The binder covered a largely hydrophobic surface of a BrnT family toxin from the Microgenomates group, where aromatic and aliphatic side chains from several strands met a pair of helical phenylalanines and the loops beside them. All structures and outcomes here were computed rather than measured, so each effect on binding is a prediction.

Target sequence: MKFKDLAGFDWNKANKQKNLVKHKVYYKECEEVFFNKPLIFFQDEKHSLKEKRYGVFGQTNNKRLLTIIFTIRNNKVRAISARDQNKKERKQYEQN

Starting sequence of the 77-residue minibinder: QELSPEEERALYRATQELKVNFFSLISAMVKSGSKESLRRATKLINAMFDALAEGDVEAVEEANKEMREAAEEMLAQ

Predicted starting complex, target first:
């Protein structure tokens, strides 16, 4: 049974398309990250002075390593940005 | 390794509860906003994946209990 079958994500056309165009990340890859070990949550302090934003380091089913910035809207995860992990993030993530 | 039909049904129900508790814990972690809540949620969610891999109904039920309790404590702060 797969967690992604539970509708716990808040998508609209704009944020699906933004991550695909800018970072070549499909929205389904963002969902996969939340259901693969390991998941590492962090607070995104440099982009959240007015609104608290949170991030997660994780991996897709195909082992693509992503950093996702998200917020909670109506008890659902709303991905704000999703991109490949940079070198520092990958080093930290792979040590877990 | 072999589950009775009753154990299989219990595992299915407990796994359905994990979906709810997973998102509830993430929501509570965000509302709490503390680094301790982030570390605790990270730990519990990764332990949840271990419980699922075992396929043991008691392990999944314990993961559910721990996630619910953590979410409630985070929201009470």
């Amino acid at each position: 049974m797969k967690f992604k079958d539970l509708a716990g994500f808040d998508w609209n056309k704009a944020n699906k398309q933004k991550n695909l165009v800018k970072h070549k990340v499909y929205y389904k890859e963002c969902e996969e990250v939340f259901f693969n070990k390991p998941l590492i949550f962090f607070q995104d302090e440099k982009h959240s002075l007015k609104e608290k934003r949170y991030g997660v380091f994780g991996q897709t089913n195909n082992k693509r390593l992503l950093t996702i910035i998200f917020t909670i809207r109506n008890n659902k995860v709303r991905a704000i940005s999703a991109r490949d992990q940079n070198k520092k993030e990958r080093k930290q993530y792979e040590q877990n | 390794q072999e589950l009775s039909p009753e154990e299989e049904r219990a595992l299915y129900r407990a796994t359905q509860e994990l979906k709810v508790n997973f998102f509830s814990l993430i929501s509570a972690m965000v509302k709490s906003g503390s680094k301790e809540s982030l570390r605790r949620a990270t730990k519990l969610i990764n332990a949840m994946f271990d419980a699922l891999a075992e396929g043991d109904v008691e392990a999944v039920e314990e993961a559910n209990k721990e996630m619910r309790e953590a979410a409630e404590e985070m929201l009470a702060q």

From the binder's first helix, F22, F23, I26, M29 and V30 lay across a patch that included target F34, F35, F41, Y54 and F70. From its second, L38, T42, I45, N46, F49 and D50 followed the target chain from F35 to Q43. Each mutant carried one or more swaps in the binder and was compared with the working design, the best sequence up to that point.

The K19H swap replaced a first-helix lysine that rested against target F3 and L6. Our model estimated that it did not appreciably change binding, and it was not kept. Histidine retained the contact with target L6 and exchanged that with F3 for a hydrogen bond to the backbone of A7, so gain and loss may have cancelled.

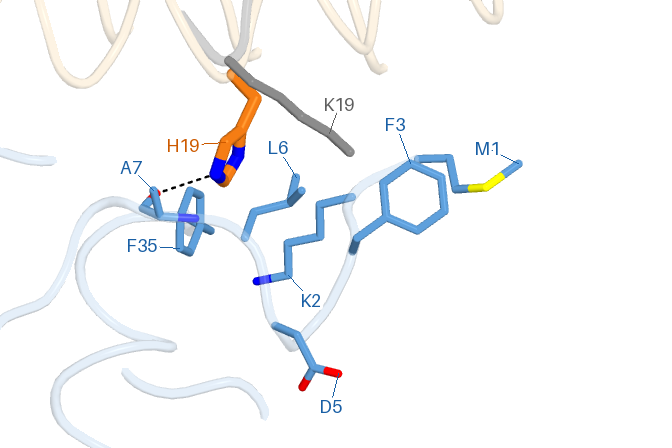
K19H near target F3, L6 and A7, with the old side chain in gray, the new one in orange and target residues in blue. Throughout, dashed lines are the polar contacts of just the one model drawn; some don't hold up in repeat predictions, and the text doesn't count them.

In the second helix, L38Q altered a leucine that touched target F42, Q43 and Y54. Our calculations indicated that it was roughly neutral toward complex formation, so leucine stayed. Glutamine lay against target F41 and F42 and hydrogen-bonded to the backbone of Q43, while the backbone of binder G33 also bonded to that residue. These polar gains perhaps only repaid the lost packing against target Y54.

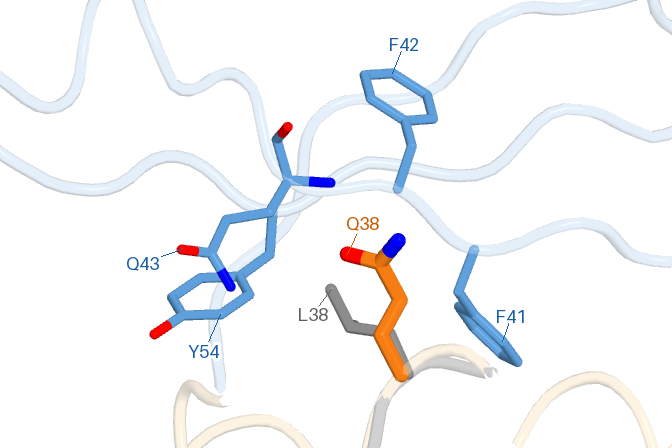
L38Q with target F41, F42, Q43 and Y54.

S27R changed a first-helix serine that only grazed target I72 and N75. Predicted affinity improved, and the mutant became the working design. Arginine packed against both target residues and hydrogen-bonded to the backbone of N75. Its length probably let it span a gap that serine could not.

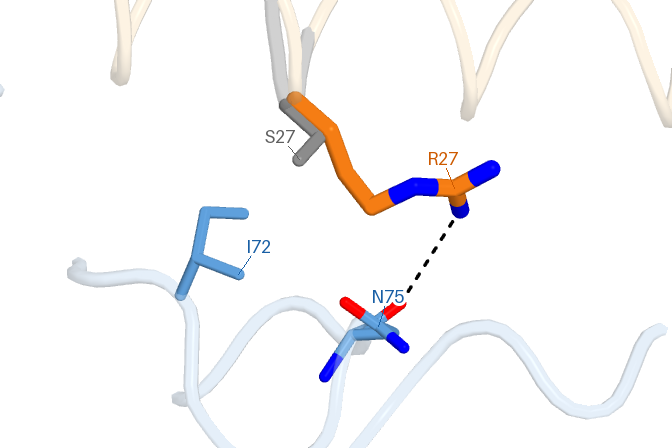
S27R beside target I72 and N75.

G33K/D50N combined swaps at a loop glycine that skimmed target Q43 and Y54 and a second-helix aspartate that formed a salt bridge with target K37. Our model estimated that the pair greatly diminished binding, and it was discarded. The new lysine scarcely reached target K52 and Y54, and asparagine reduced the salt bridge to a hydrogen bond. Binder T15 and L52 gained contacts with target M1 and F3, while binder T42 and N46 lost packing against target I40 and K37. Losing either the charge pair or glycine's backbone freedom could have been responsible.

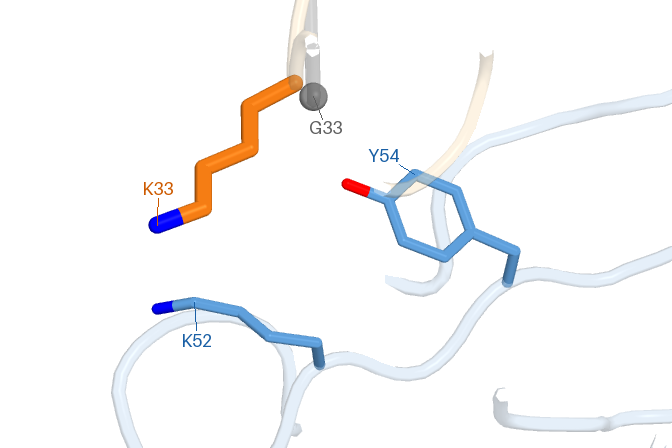
G33K near target K52 and Y54.

I26V shortened a first-helix isoleucine seated against target F41 and F70. Our calculations indicated that it disfavored complex formation, and isoleucine was retained. Valine touched the same two rings, but with one carbon fewer it probably filled the space between them less well.

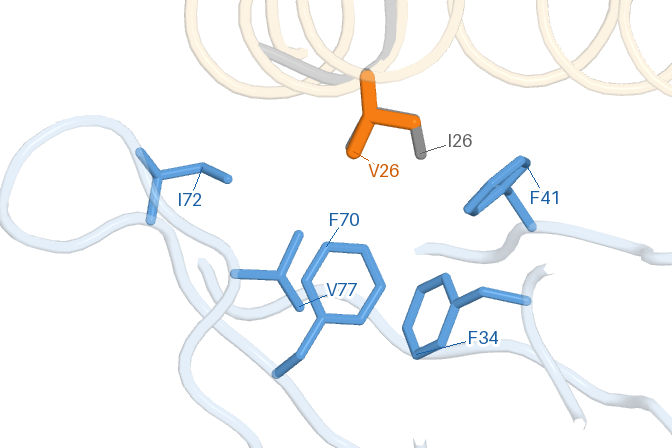
I26V among target F34, F41 and F70.

K35R exchanged a second-helix lysine that made only glancing contact with target E45. Predicted affinity stayed about the same, as did the working design. Arginine formed a salt bridge with that glutamate, though such a pair may earn little when water competes for both charges.

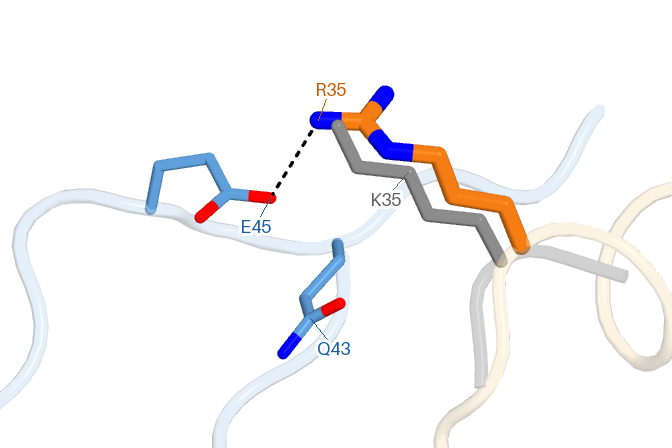
K35R with target Q43 and E45.

R27Y replaced the arginine that lay along target I72 and N75 and bonded to the latter's backbone. Our model estimated that it diminished binding, so arginine remained. Tyrosine touched target L6 and I72 but gave up N75, suggesting that a rigid ring could not reproduce the flexible arginine's hold on that loop.

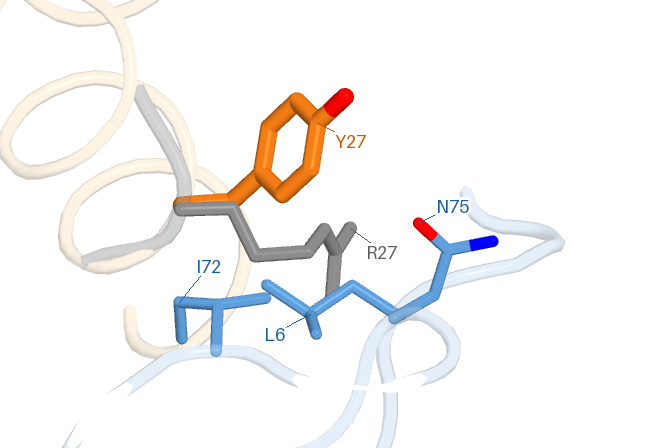
R27Y with target L6, I72 and N75.

L38I returned to the leucine against target F42, Q43 and Y54. Our calculations indicated that it favored complex formation, and it joined S27R in the working design. Isoleucine preserved those contacts and added target F41. Branching closer to the backbone apparently suited this strand surface, reaching the extra ring without surrendering target Y54 as glutamine had.

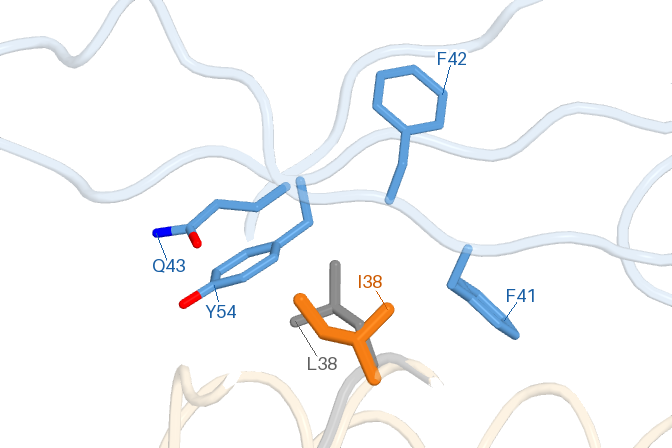
L38I against target F41, F42, Q43 and Y54.

R27K/V30M changed both the arginine at target I72 and N75 and a first-helix valine that touched target Y54 and I72, its backbone hydrogen-bonded to that tyrosine. Predicted affinity fell sharply, and neither swap was kept. Lysine still touched target I72 and bonded to N75, though no longer to its backbone; methionine kept valine's contacts and added target T71. Elsewhere, binder F23 lost target G8 and F9, and binder N46 shifted its packing from target K37 to P38. The larger methionine may have displaced the helix, but its effect could not be separated from the lysine's.

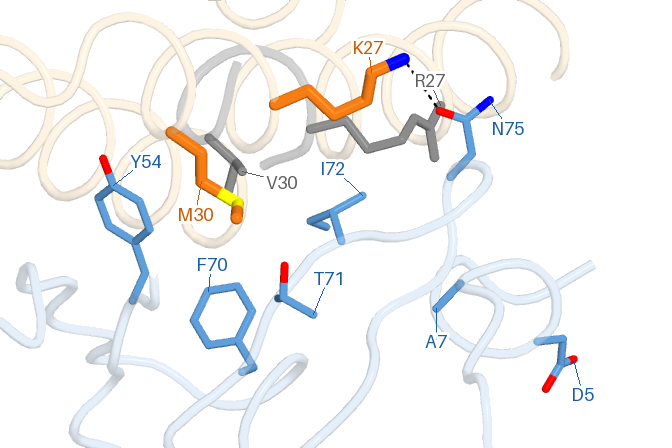
R27K/V30M near target Y54, T71, I72 and N75.

F22Y/I45T altered a first-helix phenylalanine nestled against target F34, F35 and L39 and a second-helix isoleucine resting on target F41. Our model estimated that the pair boosted binding, and both swaps were carried forward. Tyrosine stayed against target F34 and F35 and added a hydrogen bond to the backbone of F34. Threonine took up the contact with target L39, while binder A41 now met target F41. The new bond and the repacking were both plausible contributors, and neither swap was tested alone.

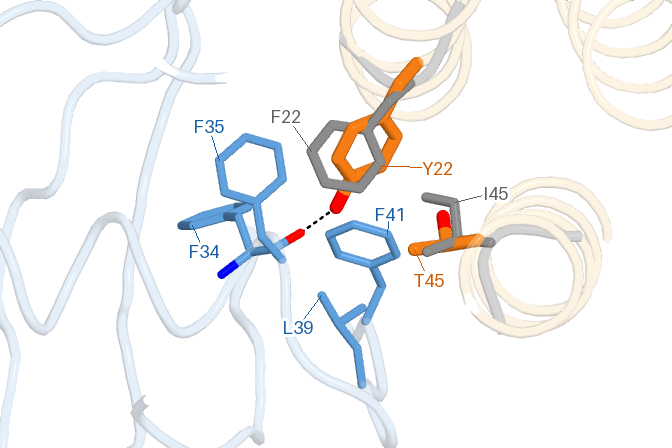
F22Y/I45T with target F34, F35, L39 and F41.

V20A trimmed a first-helix valine that had no persistent contact with the target. Our calculations indicated that it was essentially neutral toward complex formation, and it was not adopted. Alanine likewise found no partner, and although binder F23 lost its contact with target A7, position 20 seemed to contribute little.

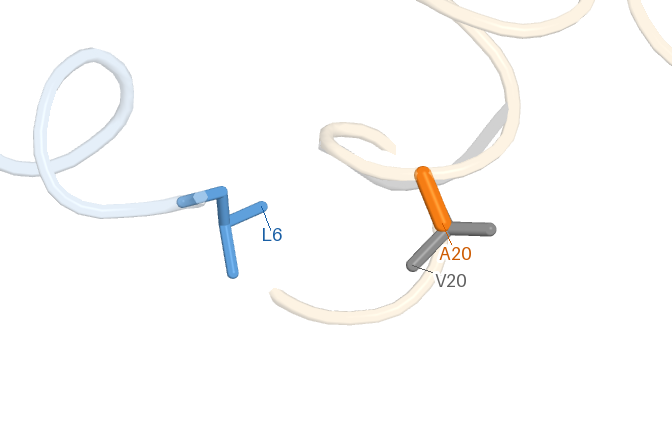
V20A near target L6.

F49Y added a hydroxyl to a second-helix ring that lay against target F35, N36, K37 and L39. Predicted affinity weakened, and phenylalanine stayed. Tyrosine hydrogen-bonded to the backbone of target F34 but lost N36 and L39. Accommodating the hydroxyl probably moved the ring, costing more in packing than the bond returned.

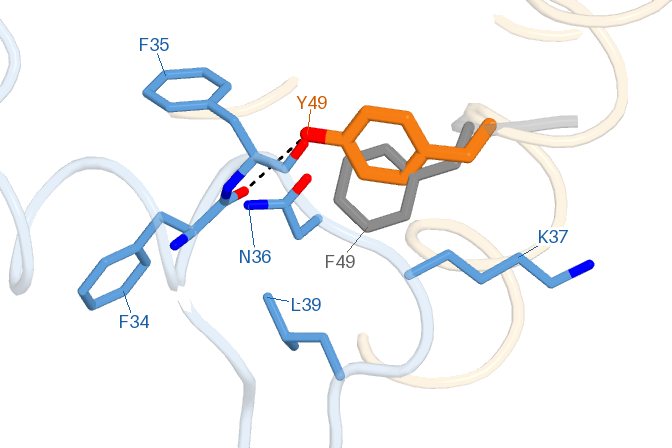
F49Y with target F34, F35, N36, K37 and L39.

Y22F/R27F put phenylalanine in place of the tyrosine on target F34 and F35 and the arginine on target I72 and N75. Our model estimated that this diminished binding, and the mutant was set aside. Both positions lost their hydrogen bonds to the target backbone. Binder F22 regained target L39, whereas binder F27 touched only target I72. In the second helix, K35 gained a salt bridge to target E45 and T42 a contact with target I40, but A41 lost target F41. The result resembled that of R27Y, so it did not establish a separate value for the hydroxyl at position 22.

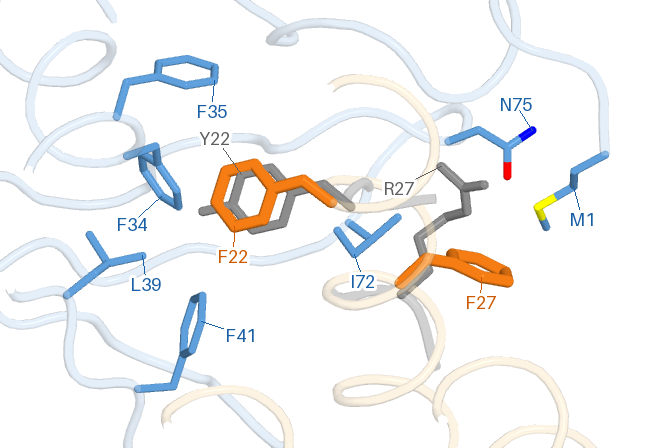
Y22F/R27F with target F34, F35, L39, I72 and N75.

A41V/N46A changed two second-helix residues, an alanine touching target F41 and an asparagine that leaned on target K37 and hydrogen-bonded to the backbone of target L39. Our calculations indicated that the pair strongly disfavored complex formation, and it was rejected. Valine still met target F41, but the new alanine made no lasting contact, and the salt bridge from binder D50 to target K37 disappeared. Loss of the asparagine's anchoring was a likely cause, although crowding by valine could not be excluded.

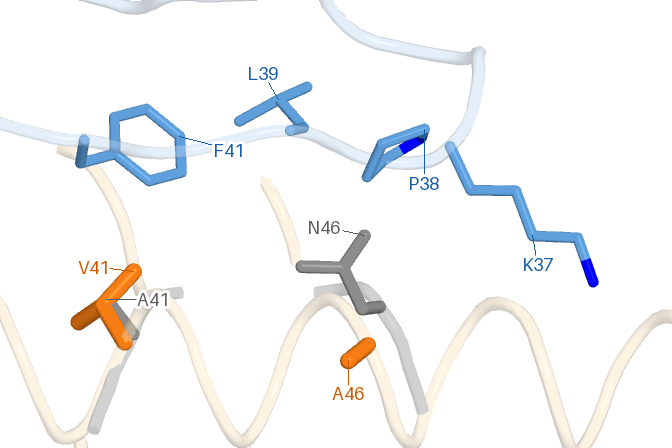
A41V/N46A beside target K37, P38, L39 and F41.

N46R/F49W replaced the same asparagine together with the phenylalanine covering target F35, N36, K37 and L39. Predicted affinity dropped steeply, leaving the working design unchanged. Arginine merely brushed target N96, and tryptophan kept the ring's contacts except for target L39, which binder T45 also lost. The two bulkier side chains may have been unable to settle together against this loop.

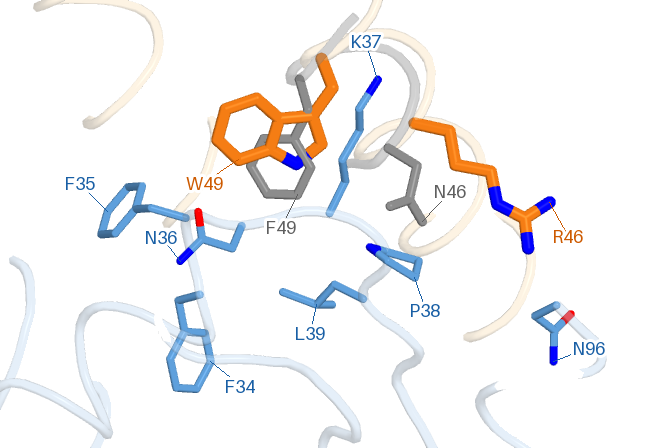
N46R/F49W with target F35, K37, L39 and N96.

N46F changed only the asparagine that met target K37 and the backbone of target L39. Our model estimated that it greatly diminished binding, and it was not kept. The mutant could not be placed reliably on the target, so its contacts were unknown. A phenylalanine side chain cannot make the hydrogen bond, however, and that loss would fit all three mutants at this position.

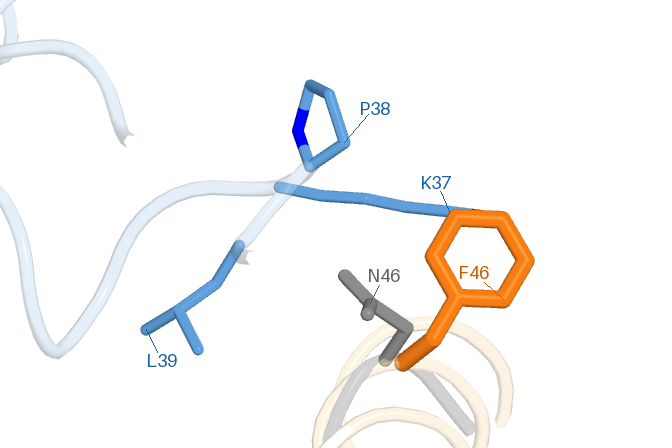
N46F, laid onto the earlier design's pose, with target K37, P38 and L39.

K19L/L52E altered a first-helix lysine and a second-helix leucine, neither of which consistently touched the target in the working design. Our calculations indicated that the pair was about neutral toward complex formation, and it was not adopted. The new leucine reached target F35, the glutamate found no partner, and binder D50 gained packing against target K37. As with K19H, changes at this margin appeared to matter little.

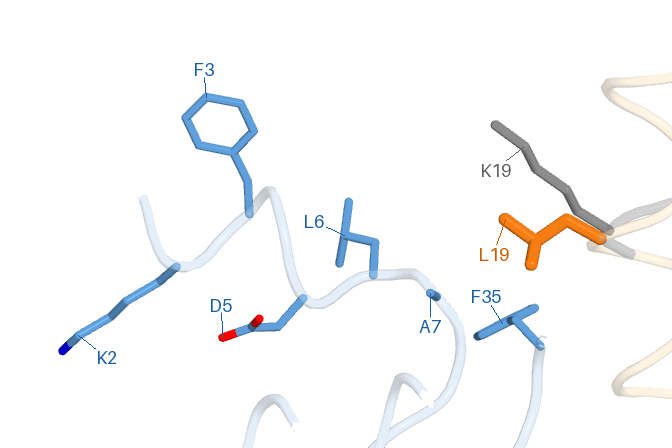
K19L near target F3, L6 and F35.

The best design overall therefore carried F22Y/S27R/L38I/I45T. It was predicted to bind far better than the starting design, and its interface was modeled with confidence.

Final sequence: QELSPEEERALYRATQELKVNYFSLIRAMVKSGSKESIRRATKLTNAMFDALAEGDVEAVEEANKEMREAAEEMLAQ

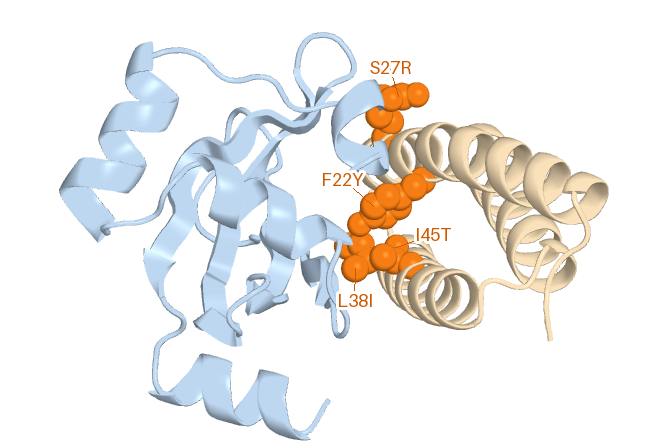
The final complex, with the target in pale blue, the binder in pale orange and side chains that differ from the start as orange spheres.

Taken together, the predictions favored a closely fitted hydrophobic core secured by hydrogen bonds to the target backbone. On the binder's first helix, this meant aromatic rings at positions 22 and 23 around target F34 and F35, isoleucine rather than valine at 26 against target F41 and F70, and arginine at 27 to reach the backbone of target N75. Binder M29 and V30 extended the core over target F41, Y54 and I72. On the second helix, the predictions favored isoleucine at 38 along the target strands, phenylalanine at 49 against the loop and, most consistently, asparagine at 46 for the backbone of target L39. Tyrosine at 22 and threonine at 45 were supported as a pair. Binder A41 and T42 met target F41 through packing and a hydrogen bond to its backbone, respectively, and binder D50 supplied a negative charge opposite target K37.

The predictions argued against replacing binder N46, placing an aromatic ring at 27 or adding a hydroxyl at 49, and against the combinations G33K/D50N and R27K/V30M. Swaps at binder positions 19, 20, 35 and 52 made little predicted difference. An added hydrogen bond or salt bridge did not by itself ensure a gain: the single swaps that improved predicted binding were those that added contacts while preserving the packing already in place.